Designing a minibinder against a NifX-family protein

This site asks a binder to cover exposed hydrophobic side chains on a β-sheet while also accommodating the charged and polar groups around them, which are costly to bury without partners. The target is a predicted Fe-Mo cluster-binding protein of the NifX family from an unclassified Lachnospiraceae bacterium, possibly just one domain of it. Every structure and binding effect described here is computed, not measured.

Target sequence: MAVRVGFASIDGNIIDQHFGHARFWQIYDIYEDDAKFVEVRKSYPACNGHCEGGFTDLIELLGDCQAIFTVKIGEGAAQAVLLKGIRVFEAQGSLVNIISALIEQNALADLEKKEEDRATQQT

Starting binder, 67 residues: NPSRNYSPEQVREVVINHYKRLKSLKERGVSREKLEEFIDVVKEMFREFMPEEEVDYIIELFKKVIQ

Predicted starting complex, target first:
């Protein structure tokens, strides 16, 4: 029942990195009434000596996530991520606020699943 | 993108929050191997906030949590 999400955040408090330049990802499991921190994952920027390799390593690093949150993502990278079944959201601000919004959506899931995609971090 | 304006208070908060995360993982029964992996990644993360000597000191404190 958990939704695994990744946040592009160095300090663990605020989303602060572009997808292609992210160095640390904070991983959470989101439940209907709680969220549990899982781990921090180190990533290497996509252009750190492997610009031609693109996004493969980053996508594999995040392959177990259902969603990721980053300050910005390029169109090509967003398409590559979506092809692997990972939803991508451009967001700024507090992880706590986004996690709270995700929990509220899960609490409403039993009523209308297709209406739950209106997460507050998207507005 | 390196953090240039982290105040001492912000750095302390990052350290405290990750100390709490480590204790929580241990209390939830996460394996020693996974706890050691967390400490290794956090060591690299802390280098974004403080000099290597301070990182090493803090990481030794974290390692005592899982002894």
């Amino acid at each position: 029942m958990a939704v695994r999400v990744g946040f592009a955040s160095i300090d663990g408090n605020i989303i602060d990195q572009h997808f292609g330049h992210a160095r640390f990802w904070q991983i959470y499991d989101i439940y209907e009434d709680d969220a549990k921190f899982v781990e921090v994952r180190k990533s290497y920027p996509a252009c750190n000596g492997h610009c031609e390799g693109g996004f493969t390593d980053l996508i594999e690093l995040l392959g177990d996530c259902q969603a990721i949150f980053t300050v910005k993502i390029g169109e090509g990278a967003a398409q590559a991520v979506l092809l692997k079944g990972i939803r991508v959201f451009e967001a700024q601000g507090s992880l706590v606020n986004i996690i709270s919004a995700l929990i509220e959506q899960n609490a409403l899931a039993d009523l209308e699943k297709k209406e739950e995609d209106r997460a507050t971090q998207q507005t | 993108n390196p953090s240039r304006n982290y105040s001492p208070e912000q750095v302390r908060e990052v350290v405290i929050n990750h100390y709490k995360r480590l204790k929580s993982l241990k209390e939830r029964g996460v394996s020693r191997e996974k706890l050691e992996e967390f400490i290794d990644v956090v060591k690299e993360m802390f280098r974004e906030f403080m000099p290597e000597e301070e990182v090493d000191y803090i990481i030794e404190l974290f390692k005592k949590v899982i002894q």

The binder starts with its first helix running from the target's Asp11 and Asn13 to its Phe37. The second helix covers the target's Ile10, Phe24 and Val40 and pairs glutamates with its Arg23 and Lys42. Each variant is made from, and compared with, the best design so far, and all mutations are in the binder.

1. When you put tyrosine 6 to arginine, asparagine 17 to tyrosine, arginine 21 to threonine and phenylalanine 38 to methionine into the binder, predicted affinity falls sharply. No reliable pose emerges. Binder Arg21 normally hydrogen-bonds to the target's Gln26, Tyr28 and Gly12 backbone. Threonine is probably too short to do so, although any of the mutations could contribute.

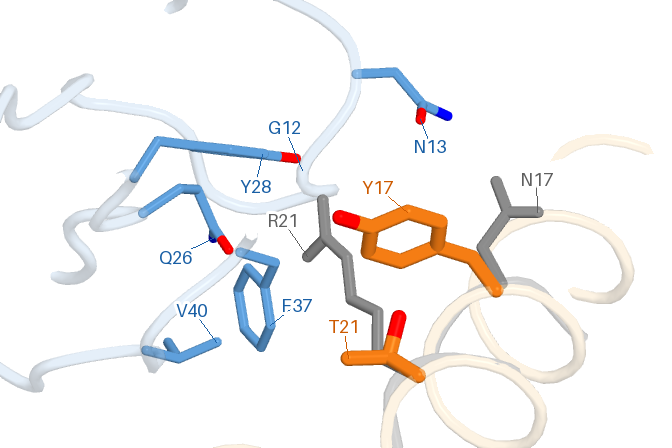
Arginine 21 to threonine and asparagine 17 to tyrosine on the earlier pose, with old side chains gray, new ones orange, and target residues including Gly12, Asn13, Gln26 and Tyr28 blue. The close-ups each come from a single predicted structure, whose polar contacts are dashed; some don't hold up in repeat predictions, and the text doesn't count them.

2. Honestly, the mutant with proline 2 to tyrosine, arginine 28 to leucine, valine 41 to glutamine and glutamate 44 to valine looks like a large step backward in predicted binding. Its placement is uncertain. The mutations remove side chains that bond to the target's Phe37 backbone and Lys42, and put a polar amide where valine meets its Phe24 and Val40. Each is a plausible cost.

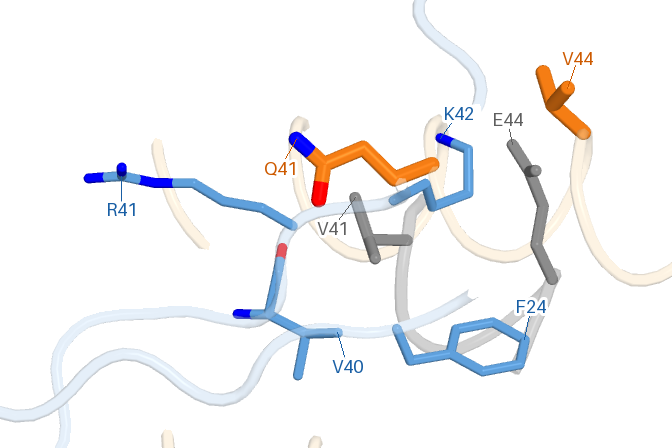
Valine 41 to glutamine and glutamate 44 to valine, with target Phe24, Val40 and Lys42.

3. Under asparagine 1 to serine, histidine 18 to serine, arginine 28 to asparagine and glutamate 48 to aspartate, computed affinity moves steeply downward. Binder Asp48 keeps the salt bridge to target Arg23 but no longer covers Ile10 and Phe24. Binder Asn28 only grazes the target's Lys36 and Phe37, and Arg21 loses its bond to target Gln26. Shorter reach may outweigh the packing gained elsewhere.

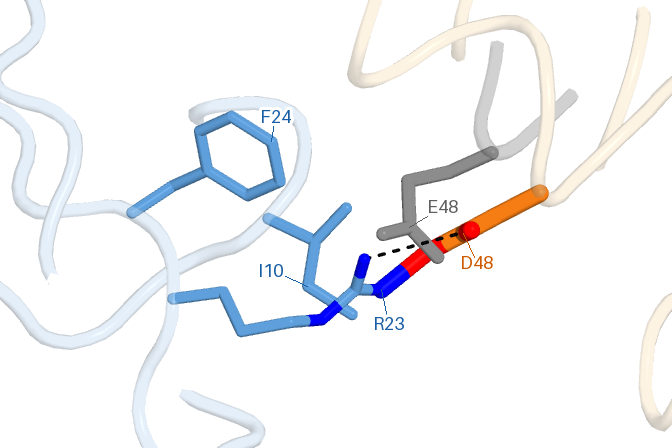
Glutamate 48 to aspartate, with target Ile10, Arg23 and Phe24.

4. Engagement of the target by the histidine 18 to asparagine variant is predicted to intensify. The histidine only brushes the target's Asp11, Gln26 and Val40, the asparagine makes no lasting contact, and binder Arg21 loses its bond to the target's Gly12 backbone. The contacts therefore do not explain the gain. This becomes the best design so far.

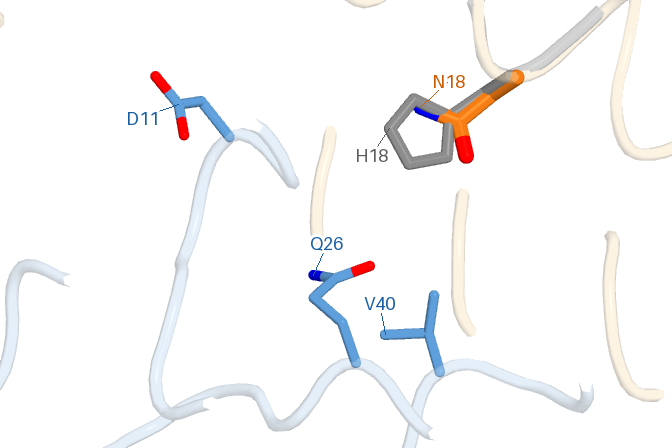
Histidine 18 to asparagine, with target Asp11, Gln26 and Val40.

5. When you put leucine 25 to lysine, phenylalanine 38 to methionine, valine 41 to leucine and phenylalanine 49 to tyrosine into the binder, predicted affinity drops a long way. The model finds no dependable arrangement. All the replaced residues pack against the target, Leu25 and Phe38 against its Phe37. A charge beside that ring or reshaped hydrophobic surfaces could spoil the fit.

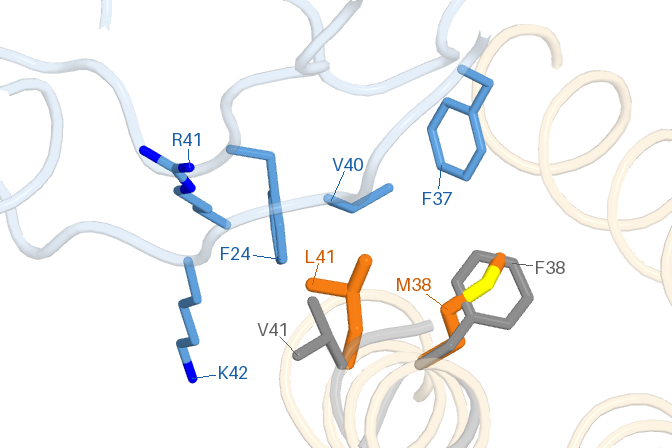
Valine 41 to leucine and phenylalanine 38 to methionine on the earlier pose, with target Phe24, Phe37 and Val40.

6. Honestly, the glutamate 13 to serine mutant looks like a wash in the predictions. The glutamate has no persistent target contact and the serine merely skims target Asn13, consistent with a peripheral position. The mutation is not kept.

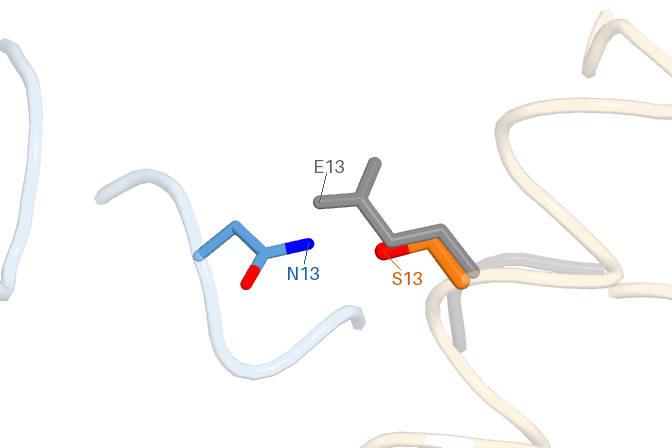
Glutamate 13 to serine, with target Asn13.

7. Under arginine 21 to histidine, valine 41 to leucine, glutamate 44 to glutamine and phenylalanine 49 to tyrosine, modelled affinity moves far downward. The binder has no trustworthy pose. Histidine lacks arginine's reach toward the target's Gln26 and Tyr28, and glutamine cannot form a salt bridge with its Lys42. The mutations at 41 and 49 also appear in variant 5, so the cause remains open.

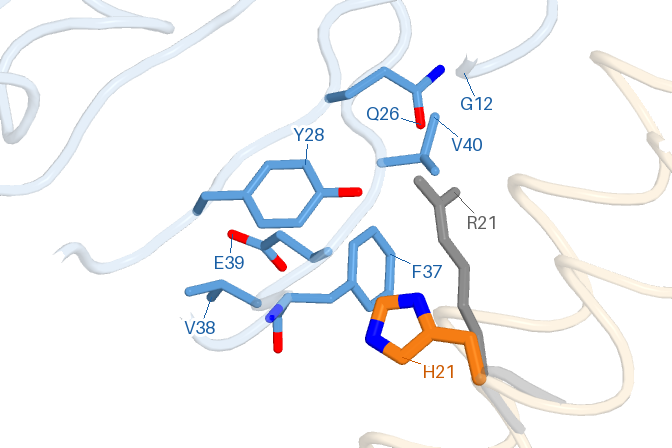
Arginine 21 to histidine on the earlier pose, with target Gly12, Gln26, Tyr28 and Phe37.

8. Engagement of the target by the variant with serine 3 to glutamate, arginine 12 to lysine, asparagine 17 to serine and phenylalanine 49 to isoleucine is predicted to strengthen. Binder Ser17 hydrogen-bonds to target Asn13, a contact Asn17 no longer makes in the preceding best design. Ile49 takes over the phenylalanine's packing on the target's Ile10 and Asp11, while positions 3 and 12 stay off the interface. Binder Tyr6 gains a hydrogen bond to Asp11, and Asn18 gains one to its backbone, though Glu48 leaves target Phe24. A better-paired target loop may explain the gain, but no single mutation can be credited. All four carry forward in the new best design so far.

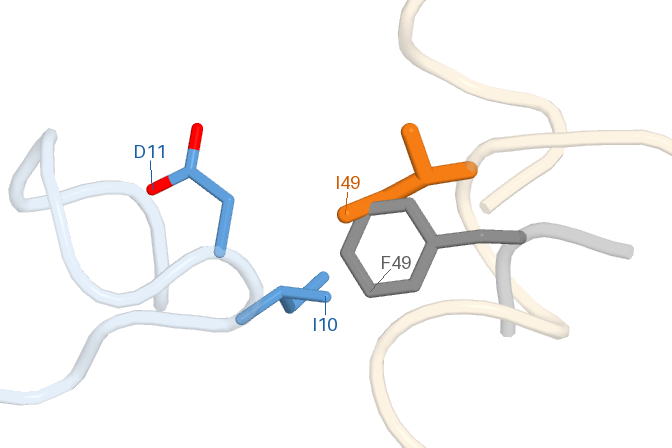
Phenylalanine 49 to isoleucine, with target Ile10 and Asp11.

9. When you put arginine 4 to glutamine, tyrosine 6 to histidine, valine 14 to isoleucine and leucine 25 to alanine into the binder, expected affinity plunges. No convincing complex forms in the model. Binder Tyr6 and Val14 both rest on target Asp11, and alanine offers target Phe37 much less surface than leucine, so both ends of the interface may suffer.

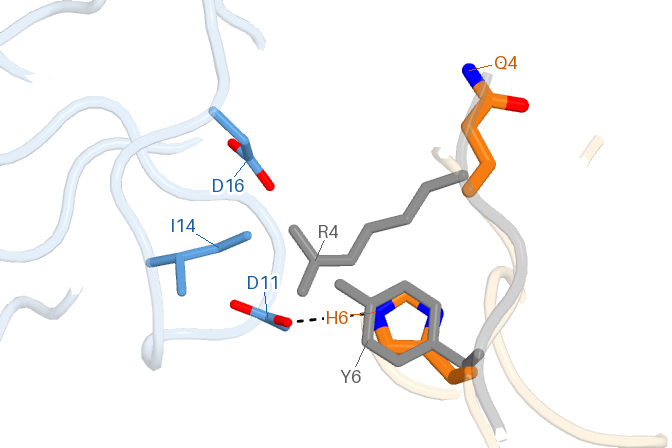
Tyrosine 6 to histidine and arginine 4 to glutamine, with target Asp11, Ile14 and Asp16.

10. Honestly, the arginine 28 to lysine mutant looks like a major predicted setback. Arginine lies against target Lys36 and hydrogen-bonds to the Phe37 backbone, whereas lysine only grazes Lys36. Binder Arg21, Glu44 and Ile49 also lose some packing. Since the charge is unchanged, arginine's longer reach and flat, hydrogen-bonding guanidinium group are probably what matter.

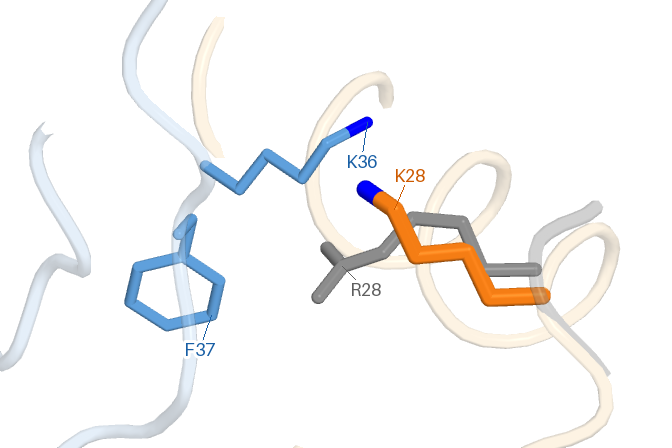
Arginine 28 to lysine, with target Lys36 and Phe37.

11. Under tyrosine 6 to phenylalanine, valine 14 to leucine, serine 17 to methionine and glutamate 48 to leucine, predicted affinity moves downward. Every new side chain packs against the target, Leu48 on its Ile10, Arg23 and Phe24, and binder Glu3 takes over the salt bridge to Arg23. However, hydrogen bonds from binder positions 6, 17, 18 and 21 to the target's Asp11, Gly12 and Asn13 disappear. Hydrophobic contact seems a poor substitute along this polar loop.

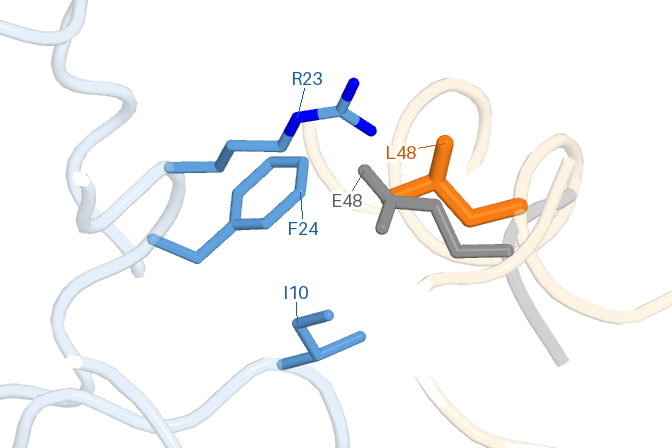
Glutamate 48 to leucine, with target Ile10, Arg23 and Phe24.

12. Engagement of the target by the valine 14 to asparagine variant wanes markedly in the prediction. Asparagine still packs on target Asp11 and adds a bond to its backbone, but binder Tyr6, Ser17 and Asn18 all lose their hydrogen bonds to the loop. Valine may hold the loop where those neighbors can reach it, while asparagine competes with them.

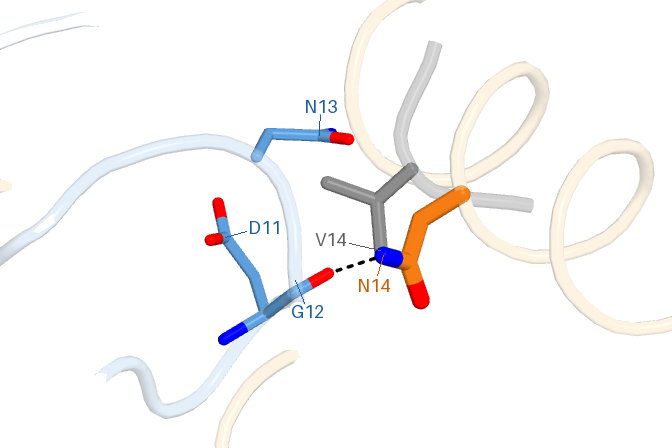
Valine 14 to asparagine, with target Asp11, Gly12 and Asn13.

13. When you put asparagine 1 to aspartate into the binder, predicted affinity holds. Neither terminal residue stays in touch with the target. Binder Ile49 loses its packing on the target's Ile10 and Asp11 at no evident cost. The best design so far stands.

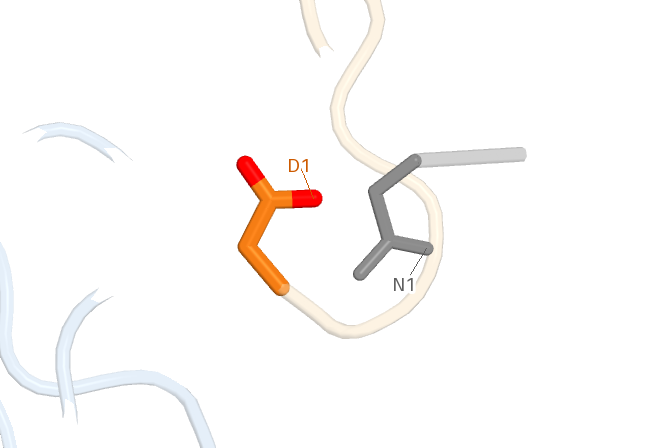
Asparagine 1 to aspartate, with the old binder laid onto the new pose and no target residue close enough to draw.

14. Honestly, the glutamate 48 to glutamine mutant looks about even in predicted binding. Glutamine still covers target Ile10, and it packs on and hydrogen-bonds to Arg23 in place of the salt bridge, while binder Ile49 again loses contact. A long polar side chain appears sufficient here, even uncharged. Glutamate is retained.

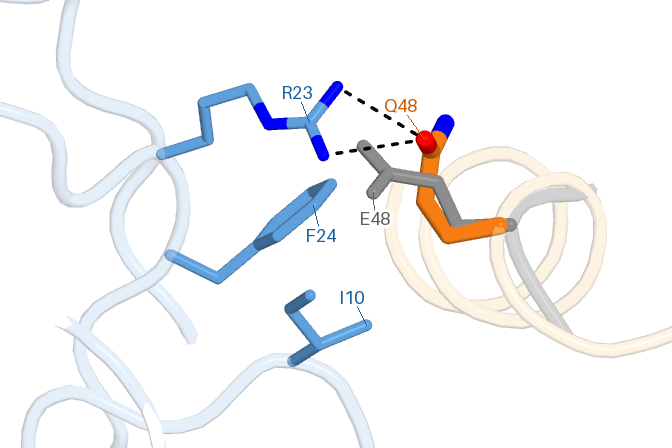
Glutamate 48 to glutamine, with target Ile10, Arg23 and Phe24.

15. Under arginine 21 to histidine, arginine 28 to tyrosine, phenylalanine 38 to valine and glutamate 44 to serine, computed affinity sinks heavily. The pose cannot be assigned with confidence. Both arginines and the phenylalanine normally contact target Phe37, and the glutamate pairs with target Lys42. Replacing them together probably removes too much support.

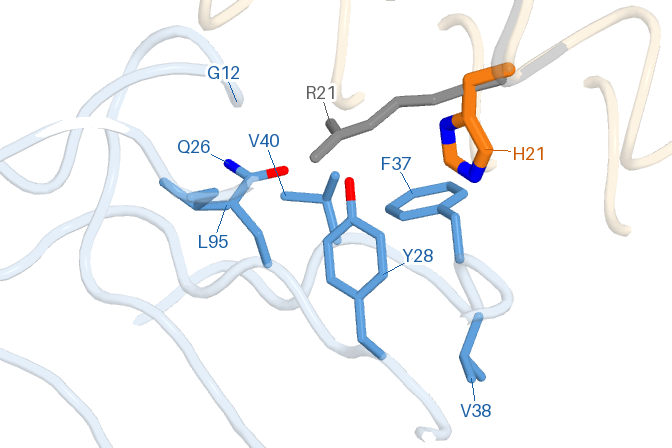
Arginine 21 to histidine on the earlier pose, with target Gly12, Gln26, Tyr28 and Phe37.

16. Engagement of the target by the variant with serine 17 to threonine, asparagine 18 to histidine, leucine 25 to isoleucine and phenylalanine 38 to methionine is predicted to weaken greatly. Binder Ile25 still meets target Phe37, but Met38 leaves that ring and Val40. Thr17 and His18 make only glancing contacts, losing the bonds to target Asn13 and Asp11, and Tyr6 loses its bond too. Either the loop or the sheet losses could be responsible.

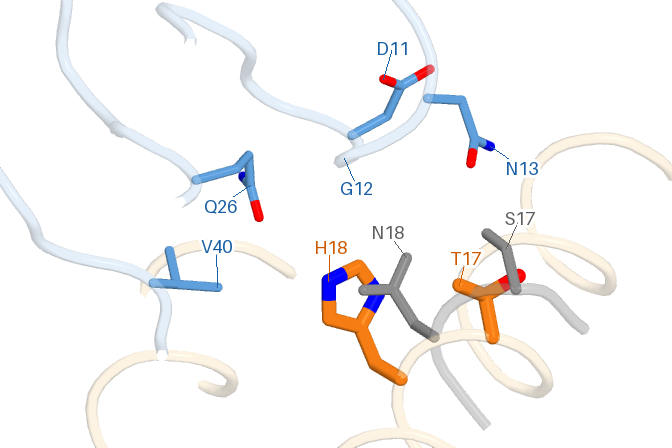
Asparagine 18 to histidine and serine 17 to threonine, with target Asp11, Gly12 and Asn13.

17. When you put methionine 45 to histidine into the binder, predicted affinity falls steeply. Methionine spans the target's Ile10, Asp11, Phe24 and Val40, while histidine reaches only Ile10 and Asp11. The binder shifts, Arg21 loses its bond to target Gln26, and Ile49 loses its packing. A rigid polar ring seems ill-suited to a hydrophobic patch that a flexible chain can follow.

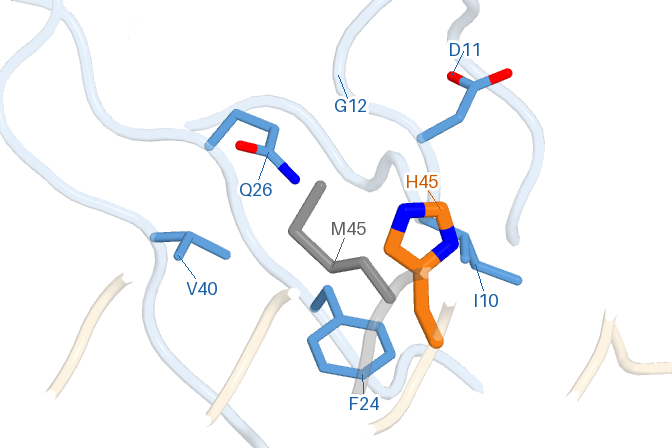
Methionine 45 to histidine, with target Ile10, Asp11, Phe24 and Val40.

18. Honestly, the mutant with asparagine 1 to glycine, serine 17 to glycine, tyrosine 19 to arginine and valine 41 to leucine looks like a severe predicted loss. Gly17 and Leu41 give up their predecessors' contacts, and the binder adopts a different pose. Arg19, at a previously noncontacting position, forms salt bridges with the target's Asp33 and Glu104 and packs on Ile103. These contacts apparently do not replace the original interface.

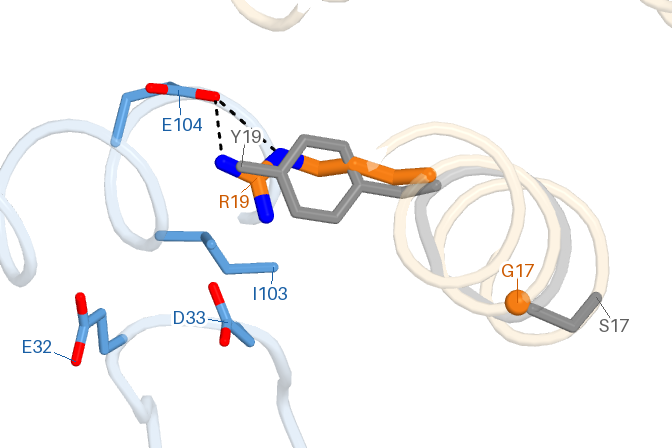
Tyrosine 19 to arginine and serine 17 to glycine, with the old binder laid onto the new pose and target Asp33, Ile103 and Glu104.

The overall best is variant 8, which also carries histidine 18 to asparagine from variant 4. It is predicted to bind far better than the starting design, with a confidently modelled interface.

Final sequence: NPERNYSPEQVKEVVISNYKRLKSLKERGVSREKLEEFIDVVKEMFREIMPEEEVDYIIELFKKVIQ

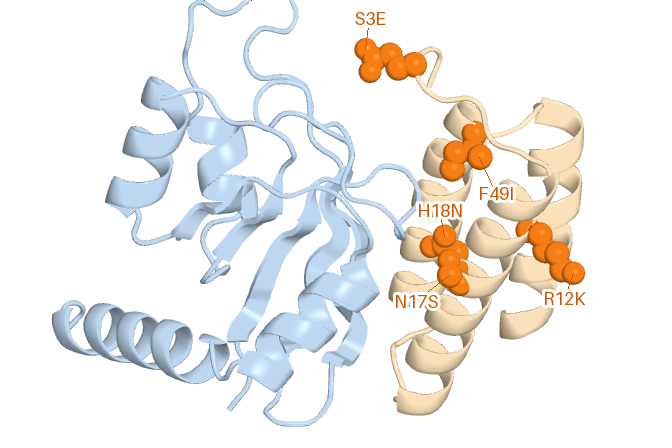
The whole final complex, with the target pale blue, the binder pale orange and side chains that differ from the start as orange spheres.

The predictions favor a binder with hydrophobic side chains on the target's sheet and hydrogen bonds along its loop. Single mutations support flexible, nonpolar Met45 over the target's Ile10, Phe24 and Val40, Arg28 reaching its Phe37 backbone, and small, nonpolar Val14 against its Asp11. They also favor asparagine over histidine at 18.

Evidence from contacts and combined mutations is less certain. It favors binder Tyr6 and Ser17 bonding to the target's Asp11 and Asn13, and Arg21 reaching its Gly12, Gln26 and Tyr28. On the sheet, it favors binder Leu25 and Phe38 against target Phe37, compact Val41 against Phe24 and Val40, and Glu44 paired with Lys42. Binder position 48 accepts glutamate or glutamine beside target Arg23, and Ile49's packing appears dispensable.

The predictions argue against shortening the interface arginines, introducing polar residues at binder positions 14 or 45, and trading the loop's hydrogen bonds for hydrophobic bulk.